Side-chain replacements in a nanobody against a long-chain fatty acid–CoA ligase

The surface this nanobody covers is made of helical segments and adjoining loops, with a nonpolar patch set among acidic and other polar side chains. It belongs to a long-chain fatty acid–CoA ligase from Bacteroidota, and the sequence here may be just one domain of the enzyme.

Target sequence: MLLTASGQNVYPEEIEARLNNLPYVAESVVLLRDLRLVALVYPDMAAVNADQITPEKLDAIMHENRETLNKSVANYEKISAIELVDNEFEKTPKKSIKRFLYS

Starting nanobody: QVQLVESGGGLVQAGGTLKLSCAASGSGIIPLYMAWYRQAPGKQRELVASIHRRGKINYADSVKGRFTISKDNAENTLYLRMNSLKPEDTAVYYCKALILAGDDIDFYWGQGTQVTVSS

The two are predicted to dock like this:
Amino acid sequence: MLLTASGQNVYPEEIEARLNNLPYVAESVVLLRDLRLVALVYPDMAAVNADQITPEKLDAIMHENRETLNKSVANYEKISAIELVDNEFEKTPKKSIKRFLYS
Amino acid sequence: QVQLVESGGGLVQAGGTLKLSCAASGSGIIPLYMAWYRQAPGKQRELVASIHRRGKINYADSVKGRFTISKDNAENTLYLRMNSLKPEDTAVYYCKALILAGDDIDFYWGQGTQVTVSS
Repeated sequence: MLLTASGQNVYPEEIEARLNNLPYVAESVVLLRDLRLVALVYPDMAAVNADQITPEKLDAIMHENRETLNKSVANYEKISAIELVDNEFEKTPKKSIKRFLYS
Repeated sequence: QVQLVESGGGLVQAGGTLKLSCAASGSGIIPLYMAWYRQAPGKQRELVASIHRRGKINYADSVKGRFTISKDNAENTLYLRMNSLKPEDTAVYYCKALILAGDDIDFYWGQGTQVTVSS
């Protein structure tokens, strides 16, 4: 649970589940930075490579992914940015993402 | 020029079935990802189901087990078979696709098709 400046509760797992349904998103972590929601995304590189998606096109696809997500959530749940990461997120033995490493 | 055209919407009683279609047209197009979204009056547009070019399928929790997404690659056509329809499924259903055409990769939306489920 993240708490916005306006006192609204944001459940990052719900936003992440929506992001993970969008093209070329393998994993995501939603976190609060400077009072803004940011999504870190590890892309589905197997699909990216198979479809020969260039880095420039991948960035454009992620920009549209953010717009699509933002049309499906409340104003206080909107993501200000998607940032691509190079590696899978580190996980606990229970396979939960170690969110504190990415804050 | 790329176009998405939905069809198959209509009025149906609760418990009924509908099959939606979305035909993607254009010279030399390759659909990389196709999806159904829906928007009920006063609500935000939401993902219903999606299918990636490589066959990965996702469903919204609210439709799992009732709706089936599929595609015909030869005809570049997306389908949504909706079983056990409920009044809550009443919405305009939109086709969305990520399409490679020549050197361009862009998202496209259809115009939508109305589905109305009466109780």

Numbering runs sequentially along each chain, not by an antibody scheme. At the start, CDR1 lies over target Asn21 and Pro23, CDR2 reaches target Ala47, Ala50 and Asp51, and CDR3 follows the target helix from Lys57 to Thr68, with framework residues adding further contacts. Every effect comes from comparing modelled interfaces, so structures and outcomes alike are computed, not measured. Each variant is built on and compared with the reference, meaning the best design so far.

1. Taken on its own, R54M appears to favor binding in the prediction. Binder Arg54, in CDR2, rests against target Ala47 and Ala50, while methionine keeps only Ala50. Its neighbors gain, however: binder His52 settles against target Tyr24 and Ala47, and binder Arg53 hydrogen-bonds to the backbone of target Ala50. An uncharged side chain probably lets the loop sit better on this alanine-rich helix. Met54 is carried forward.

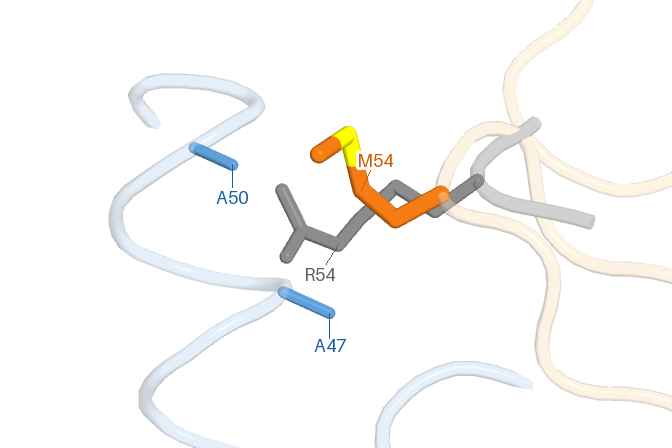
R54M beside target Ala47 and Ala50, with the old side chain in gray, the new one in orange and target residues in blue. The close-ups each come from a single predicted structure, whose polar contacts are dashed; the text follows the consensus of the predictions, so the two can differ.

2. R53N with K56I — predicted effect: strongly unfavorable for binding. In the reference CDR2, Arg53 forms a salt bridge with target Asp51 as well as its backbone hydrogen bond, while Lys56 only grazes target Asn20, Val25 and Asp44. The variant cannot be placed reliably on the target. Removing two positive charges near two aspartates is a plausible cause, and the reference stands.

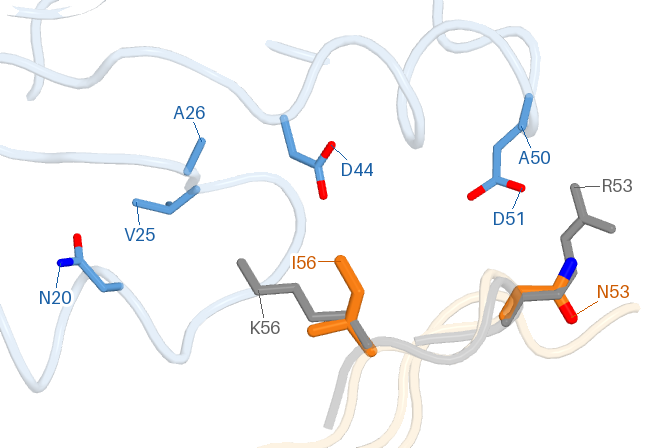
R53N and K56I with target Asn20, Val25, Asp44, Ala50 and Asp51.

3. Under S50Q and H52F, predicted affinity for the target goes down. In CDR2, Gln50 gains a hydrogen bond to the backbone of target Asn21, while binder Tyr33 loses its own. Phe52 meets target Pro23, giving up the histidine's contacts with target Tyr24, Ala47 and Asp51. Binder Arg53 and Met54 also let go of target Ala50, suggesting that the bulkier pair displaces the loop. Neither is kept.

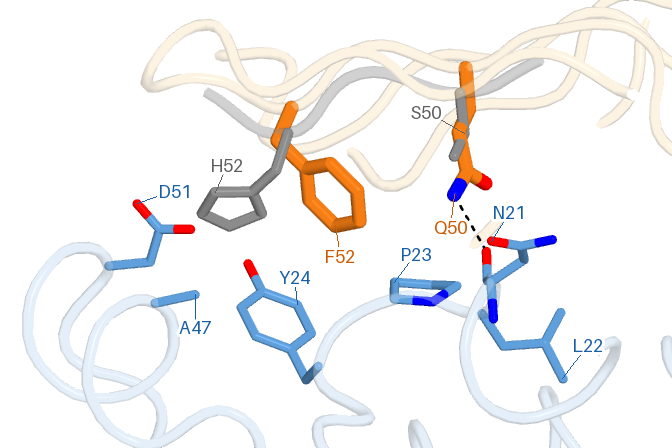
S50Q and H52F with target Asn21, Pro23, Tyr24, Ala47 and Asp51.

4. By itself, Y33W is predicted to favor binding. Tyr33 in CDR1 touches target Leu22 and Pro23 and hydrogen-bonds to the backbone of target Asn21. Tryptophan retains only Pro23, and binder His52 and Met54 lose their packing against target Tyr24 and Ala50, respectively. These contacts do not explain the gain, though a broader aromatic face may cover the proline ring better. Trp33 joins the reference.

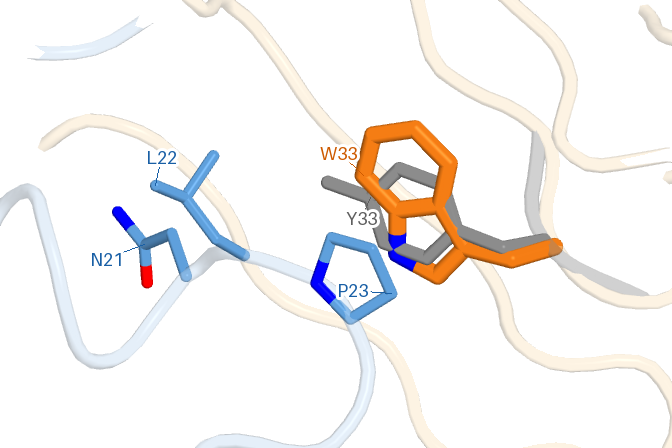
Y33W with target Asn21, Leu22 and Pro23.

5. For W33Y with D103G, the computed effect on binding is unfavorable. Binder Tyr33 stays on target Pro23 and recovers the hydrogen bond to target Asn21. Position 103 in CDR3 has no lasting contact as either aspartate or glycine. The smaller ring may be responsible, but glycine could also loosen the loop, and this pair cannot separate the two. Both are dropped.

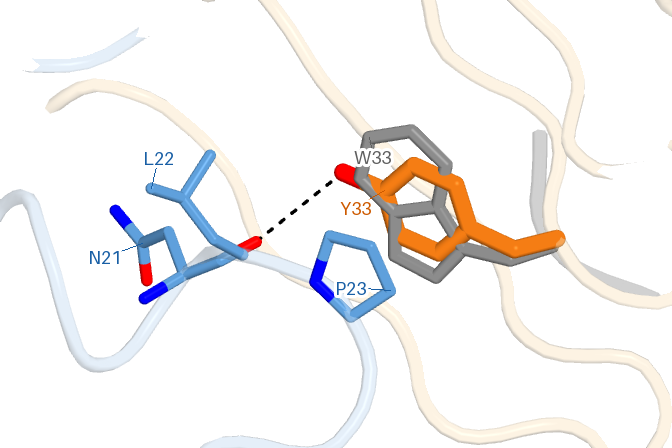
W33Y with target Asn21, Leu22 and Pro23.

6. With L100D and I105F, modelled affinity rises. Both sit in CDR3, where position 100 has no steady partner before or after. Ile105 only brushes target Ile53 and Lys57, whereas Phe105 lies against both and reaches target Ile61. Binder His52 also regains target Tyr24. The ring plausibly fills nonpolar space between the isoleucines and the lysine's hydrocarbon stem, although neither replacement is tested alone. Both are carried forward.

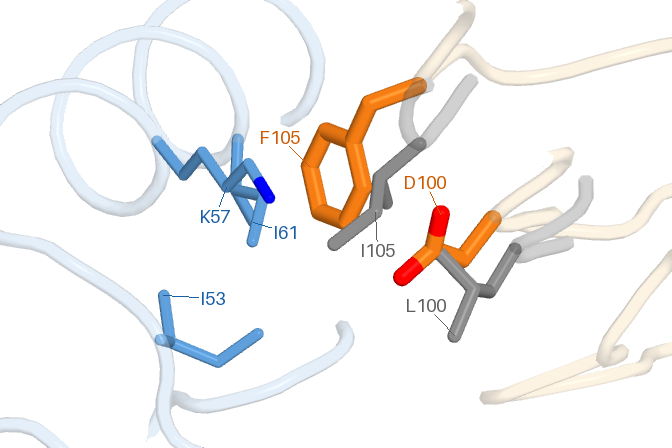
L100D and I105F with target Ile53, Lys57 and Ile61.

7. Taken together, R53H and F107N are predicted to disfavor binding strongly. In CDR2, His53 manages a hydrogen bond to target Asp51, but the salt bridge and the bond to target Ala50 are gone. In CDR3, Phe107 spans target Pro23, Ile61 and Glu64, while asparagine touches only Glu64. Binder His52 loses target Tyr24 too. Weaker charge pairing and reduced nonpolar cover may both contribute. The reference is unchanged.

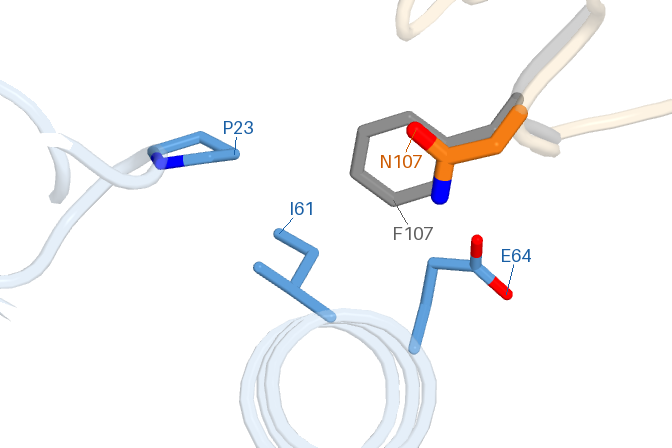
F107N with target Pro23, Ile61 and Glu64.

8. D106G — predicted effect: neutral for binding. Neither aspartate nor glycine at this CDR3 position makes a persistent contact with the target. Although it lies between binder Phe105 and Phe107, both at the interface, its side chain seems to contribute little. The reference keeps Asp106.

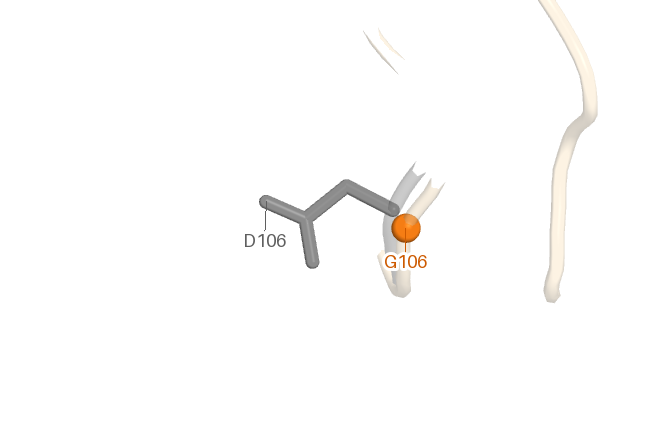
D106G, with no target residue close enough to be drawn.

9. Under Y59S and L98R, expected affinity falls steeply. Leu98 in CDR3 nestles against target Tyr24 and Ile61, whereas Tyr59 in CDR2 hardly reaches target Asn21. No dependable binding arrangement emerges for the variant. Forcing a long, charged arginine into a nonpolar site is the likelier problem, though the serine may add to it. The pair is discarded.

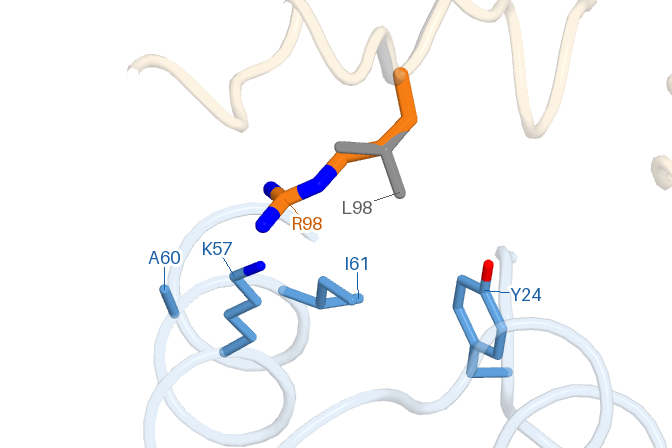
L98R, laid onto the earlier design's pose, with target Tyr24, Lys57, Ala60 and Ile61.

10. As a pair, S50A and H52N appear to favor binding in the model. Binder position 50 skims target Asn21 either way. Binder His52 lies against target Tyr24 and Ala47 and hydrogen-bonds to target Asp51, while Asn52 only grazes target Asp44 and Ala47. In exchange, binder Met54 now lies across target Ala46, Ala47 and Ala50. Smaller side chains may let CDR2 bring its methionine onto these methyl groups. Both replacements enter the reference.

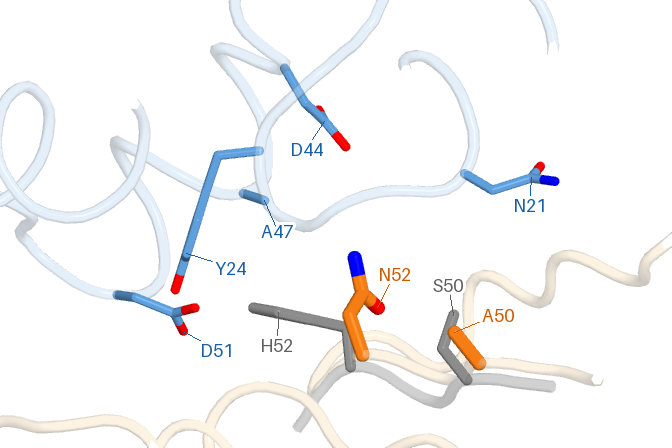
S50A and H52N with target Asn21, Tyr24, Asp44, Ala47 and Asp51.

11. For F107L, the predicted effect on binding is strongly unfavorable. Leucine in this CDR3 position keeps target Glu64 but loses target Pro23 and Ile61. Binder Trp33 picks up target Leu22, yet other links break: binder Tyr37 leaves target Thr68, binder Asn58 loses its hydrogen bond to target Asn21, and binder Lys96 its salt bridge to target Glu64. Hydrophobicity alone seems insufficient without the ring's reach and flat shape. Phe107 stays.

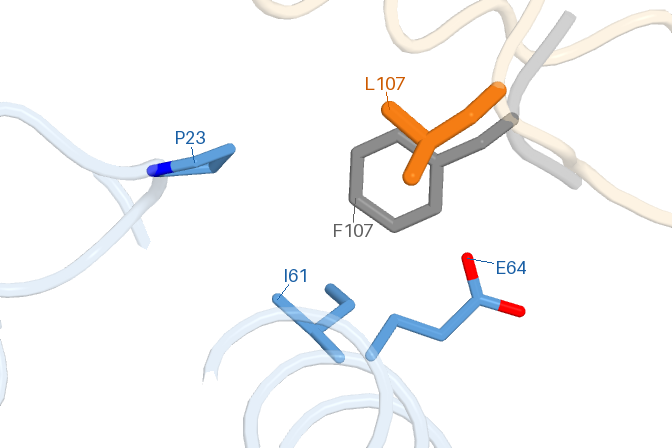
F107L with target Pro23, Ile61 and Glu64.

12. With L32I and N58F, computed affinity drops sharply. Leu32 in CDR1 leans on target Asp51, and Asn58 in CDR2 both touches and hydrogen-bonds to target Asn21. The variant's placement is too uncertain to read new contacts. Phenylalanine cannot reproduce the amide's hydrogen bond, and isoleucine branches closer to the backbone, so either could disturb the fit. Neither is retained.

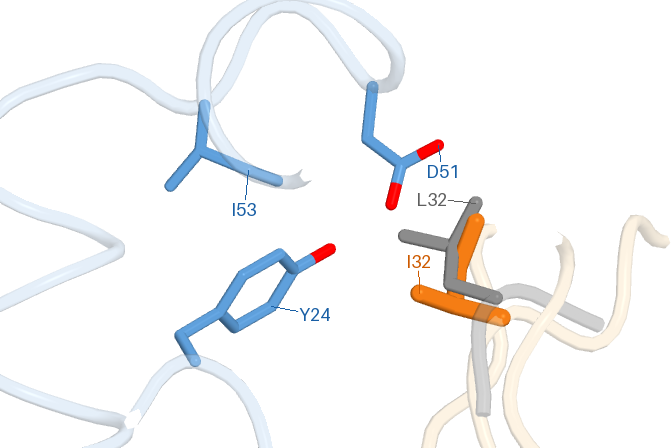
L32I with target Tyr24, Asp51 and Ile53.

13. In combination, W33F and N58F are predicted to disfavor binding. Binder Phe33 touches target Leu22 as well as Pro23, and binder Phe58 remains against target Asn21 without the hydrogen bond. Binder Leu98 loses target Tyr24. The smaller ring and the missing polar bond could each cost something. The setback is milder than in variant 12, hinting that L32I contributed there. The reference stands.

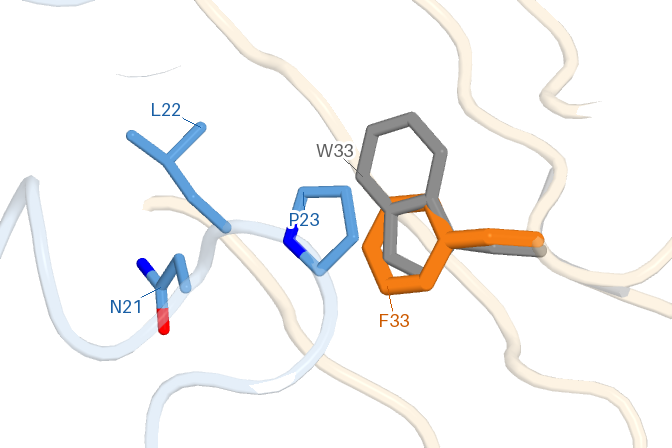
W33F with target Asn21, Leu22 and Pro23.

14. W33E with F107L — modelled effect: strongly unfavorable for binding. Binder Trp33 and Phe107 both cover target Pro23, and with both rings gone the nanobody finds no convincing position. F107L is already very costly alone, so the glutamate's share is unknown, although a carboxylate should be a poor partner for proline's nonpolar ring. Both replacements are dropped.

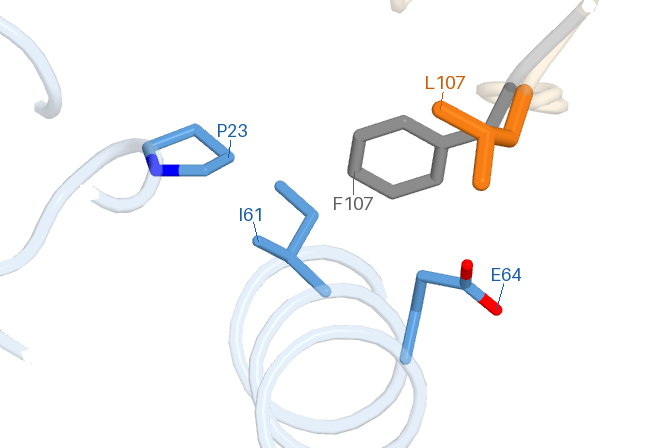
F107L, laid onto the earlier design's pose, with target Pro23, Ile61 and Glu64.

15. Under W33Y, predicted affinity goes down. Binder Tyr33 keeps target Pro23, adds target Leu22 and again hydrogen-bonds to the backbone of target Asn21. This isolates the reversal seen in variant 5 and agrees with variant 4. A broad ring over the proline seems to matter more than a longer list of contacts, and Trp33 remains.

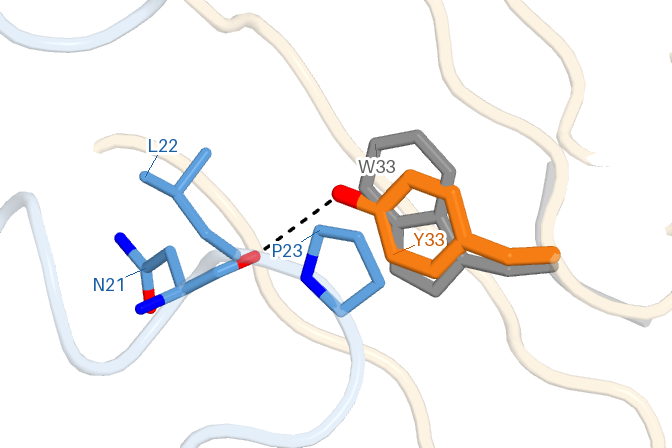
W33Y beside target Asn21, Leu22 and Pro23.

16. Taken together, L98S and F105Y are expected to weaken binding greatly. In the reference, these CDR3 positions jointly cover target Tyr24, Ile53, Lys57 and Ile61. The variant yields no trustworthy complex. Serine removes nonpolar bulk, and tyrosine adds a hydroxyl that may be costly to bury, but their shares cannot be separated. Neither is kept.

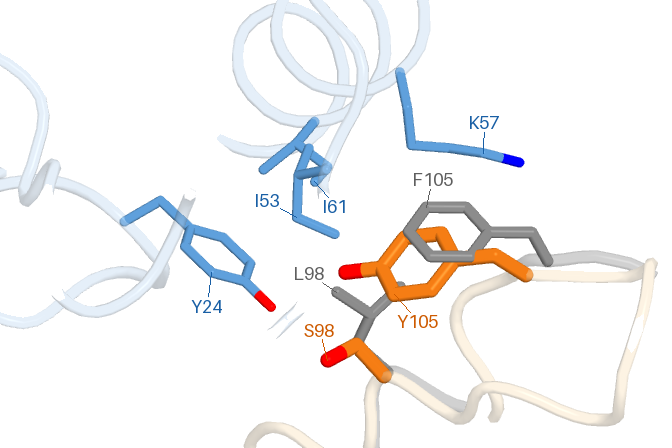
L98S and F105Y with target Tyr24, Ile53, Lys57 and Ile61.

17. For Y59H, the computed effect on binding is neutral. Tyrosine and histidine at this CDR2 position each make only glancing contact with target Asn21, so there is probably little to gain or lose. That tolerance fits L98R being the main problem in variant 9, though histidine is a gentler change than serine. The reference keeps Tyr59.

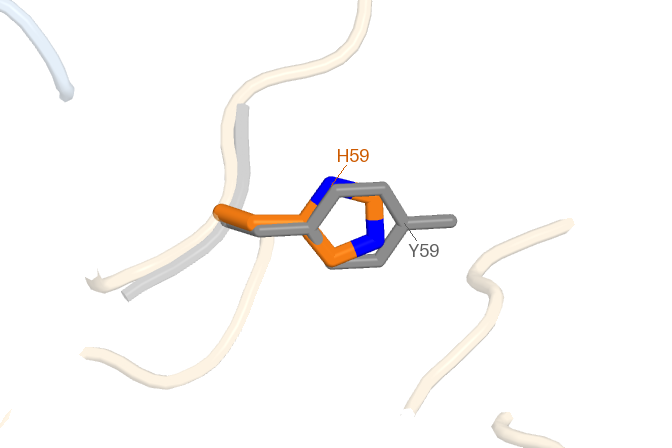
Y59H, with no target residue near enough to be shown.

18. With W33L, modelled affinity falls a long way. The CDR1 tryptophan rests on target Pro23, while the leucine variant has no well-defined bound position. Since tyrosine costs less in the same reference, this site seems to call for a flat aromatic surface that a smaller, branched side chain cannot supply. Trp33 is retained.

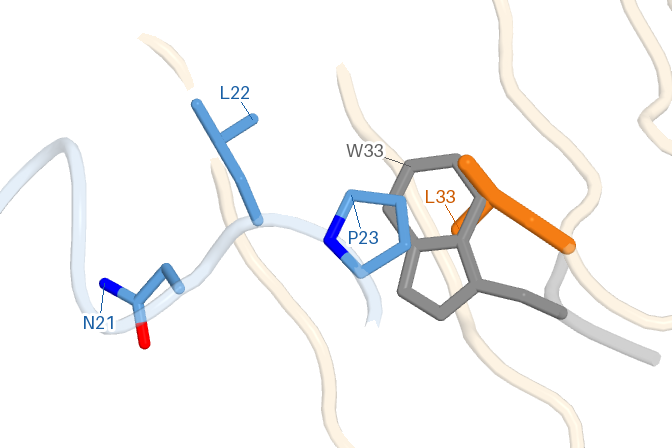
W33L with target Asn21, Leu22 and Pro23.

19. On its own, L98G is predicted to disfavor binding strongly. Glycine gives up the leucine's contacts with target Tyr24 and Ile61, and binder Phe105 slips off target Ile53. Leu98 probably both fills a nonpolar space and supports the rest of CDR3, which also fits the variants carrying arginine or serine here. The replacement is discarded.

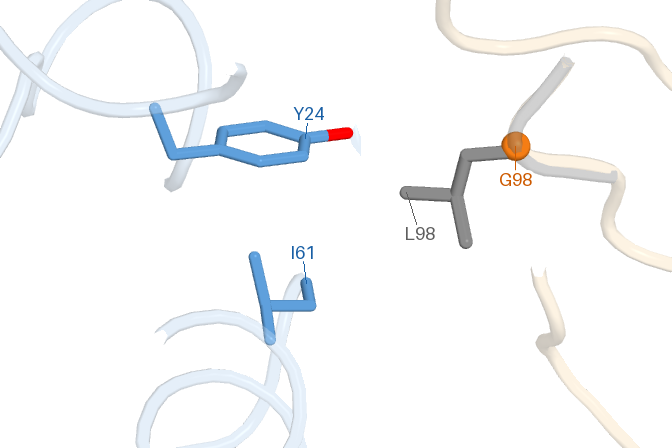
L98G with target Tyr24 and Ile61.

The best design overall is variant 10, which carries Y33W, S50A, H52N, R54M, L100D and I105F. It is predicted to bind far better than the starting nanobody, and its interface is modelled with confidence.

Final sequence: QVQLVESGGGLVQAGGTLKLSCAASGSGIIPLWMAWYRQAPGKQRELVAAINRMGKINYADSVKGRFTISKDNAENTLYLRMNSLKPEDTAVYYCKALIDAGDDFDFYWGQGTQVTVSS

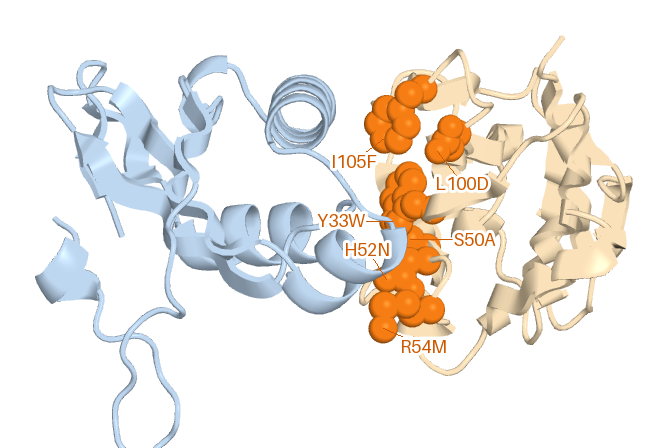
The whole final complex, with the target in pale blue, the binder in pale orange and the side chains that differ from the start as orange spheres.

The predictions favor a binder that covers the target's nonpolar patch with large, well-fitting side chains. That means tryptophan at binder position 33 over target Pro23, phenylalanine at 107 across target Pro23, Ile61 and Glu64, and leucine at 98 against target Tyr24 and Ile61, each supported by single replacements. Phenylalanine at 105 extends the cover to target Ile53 and Lys57, though its evidence comes from paired changes.

Around that patch, the favored design puts binder Met54 on the target's alanine-rich helix, with small residues at binder positions 50 and 52. Binder Arg53, Lys56 and Lys96 pair with target Asp51, Asp44 and Glu64, respectively, and binder Asn58 hydrogen-bonds to target Asn21, although none of these polar residues is tested alone. Binder positions 59 and 106 tolerate the single replacements tried.

The predictions argue against shrinking binder residues 33, 98 or 107, even to another hydrophobic residue at 33 or 107. More tentatively, they argue against placing charge on the nonpolar patch, enlarging 50 and 52 together, or stripping the positive charges from 53 and 56.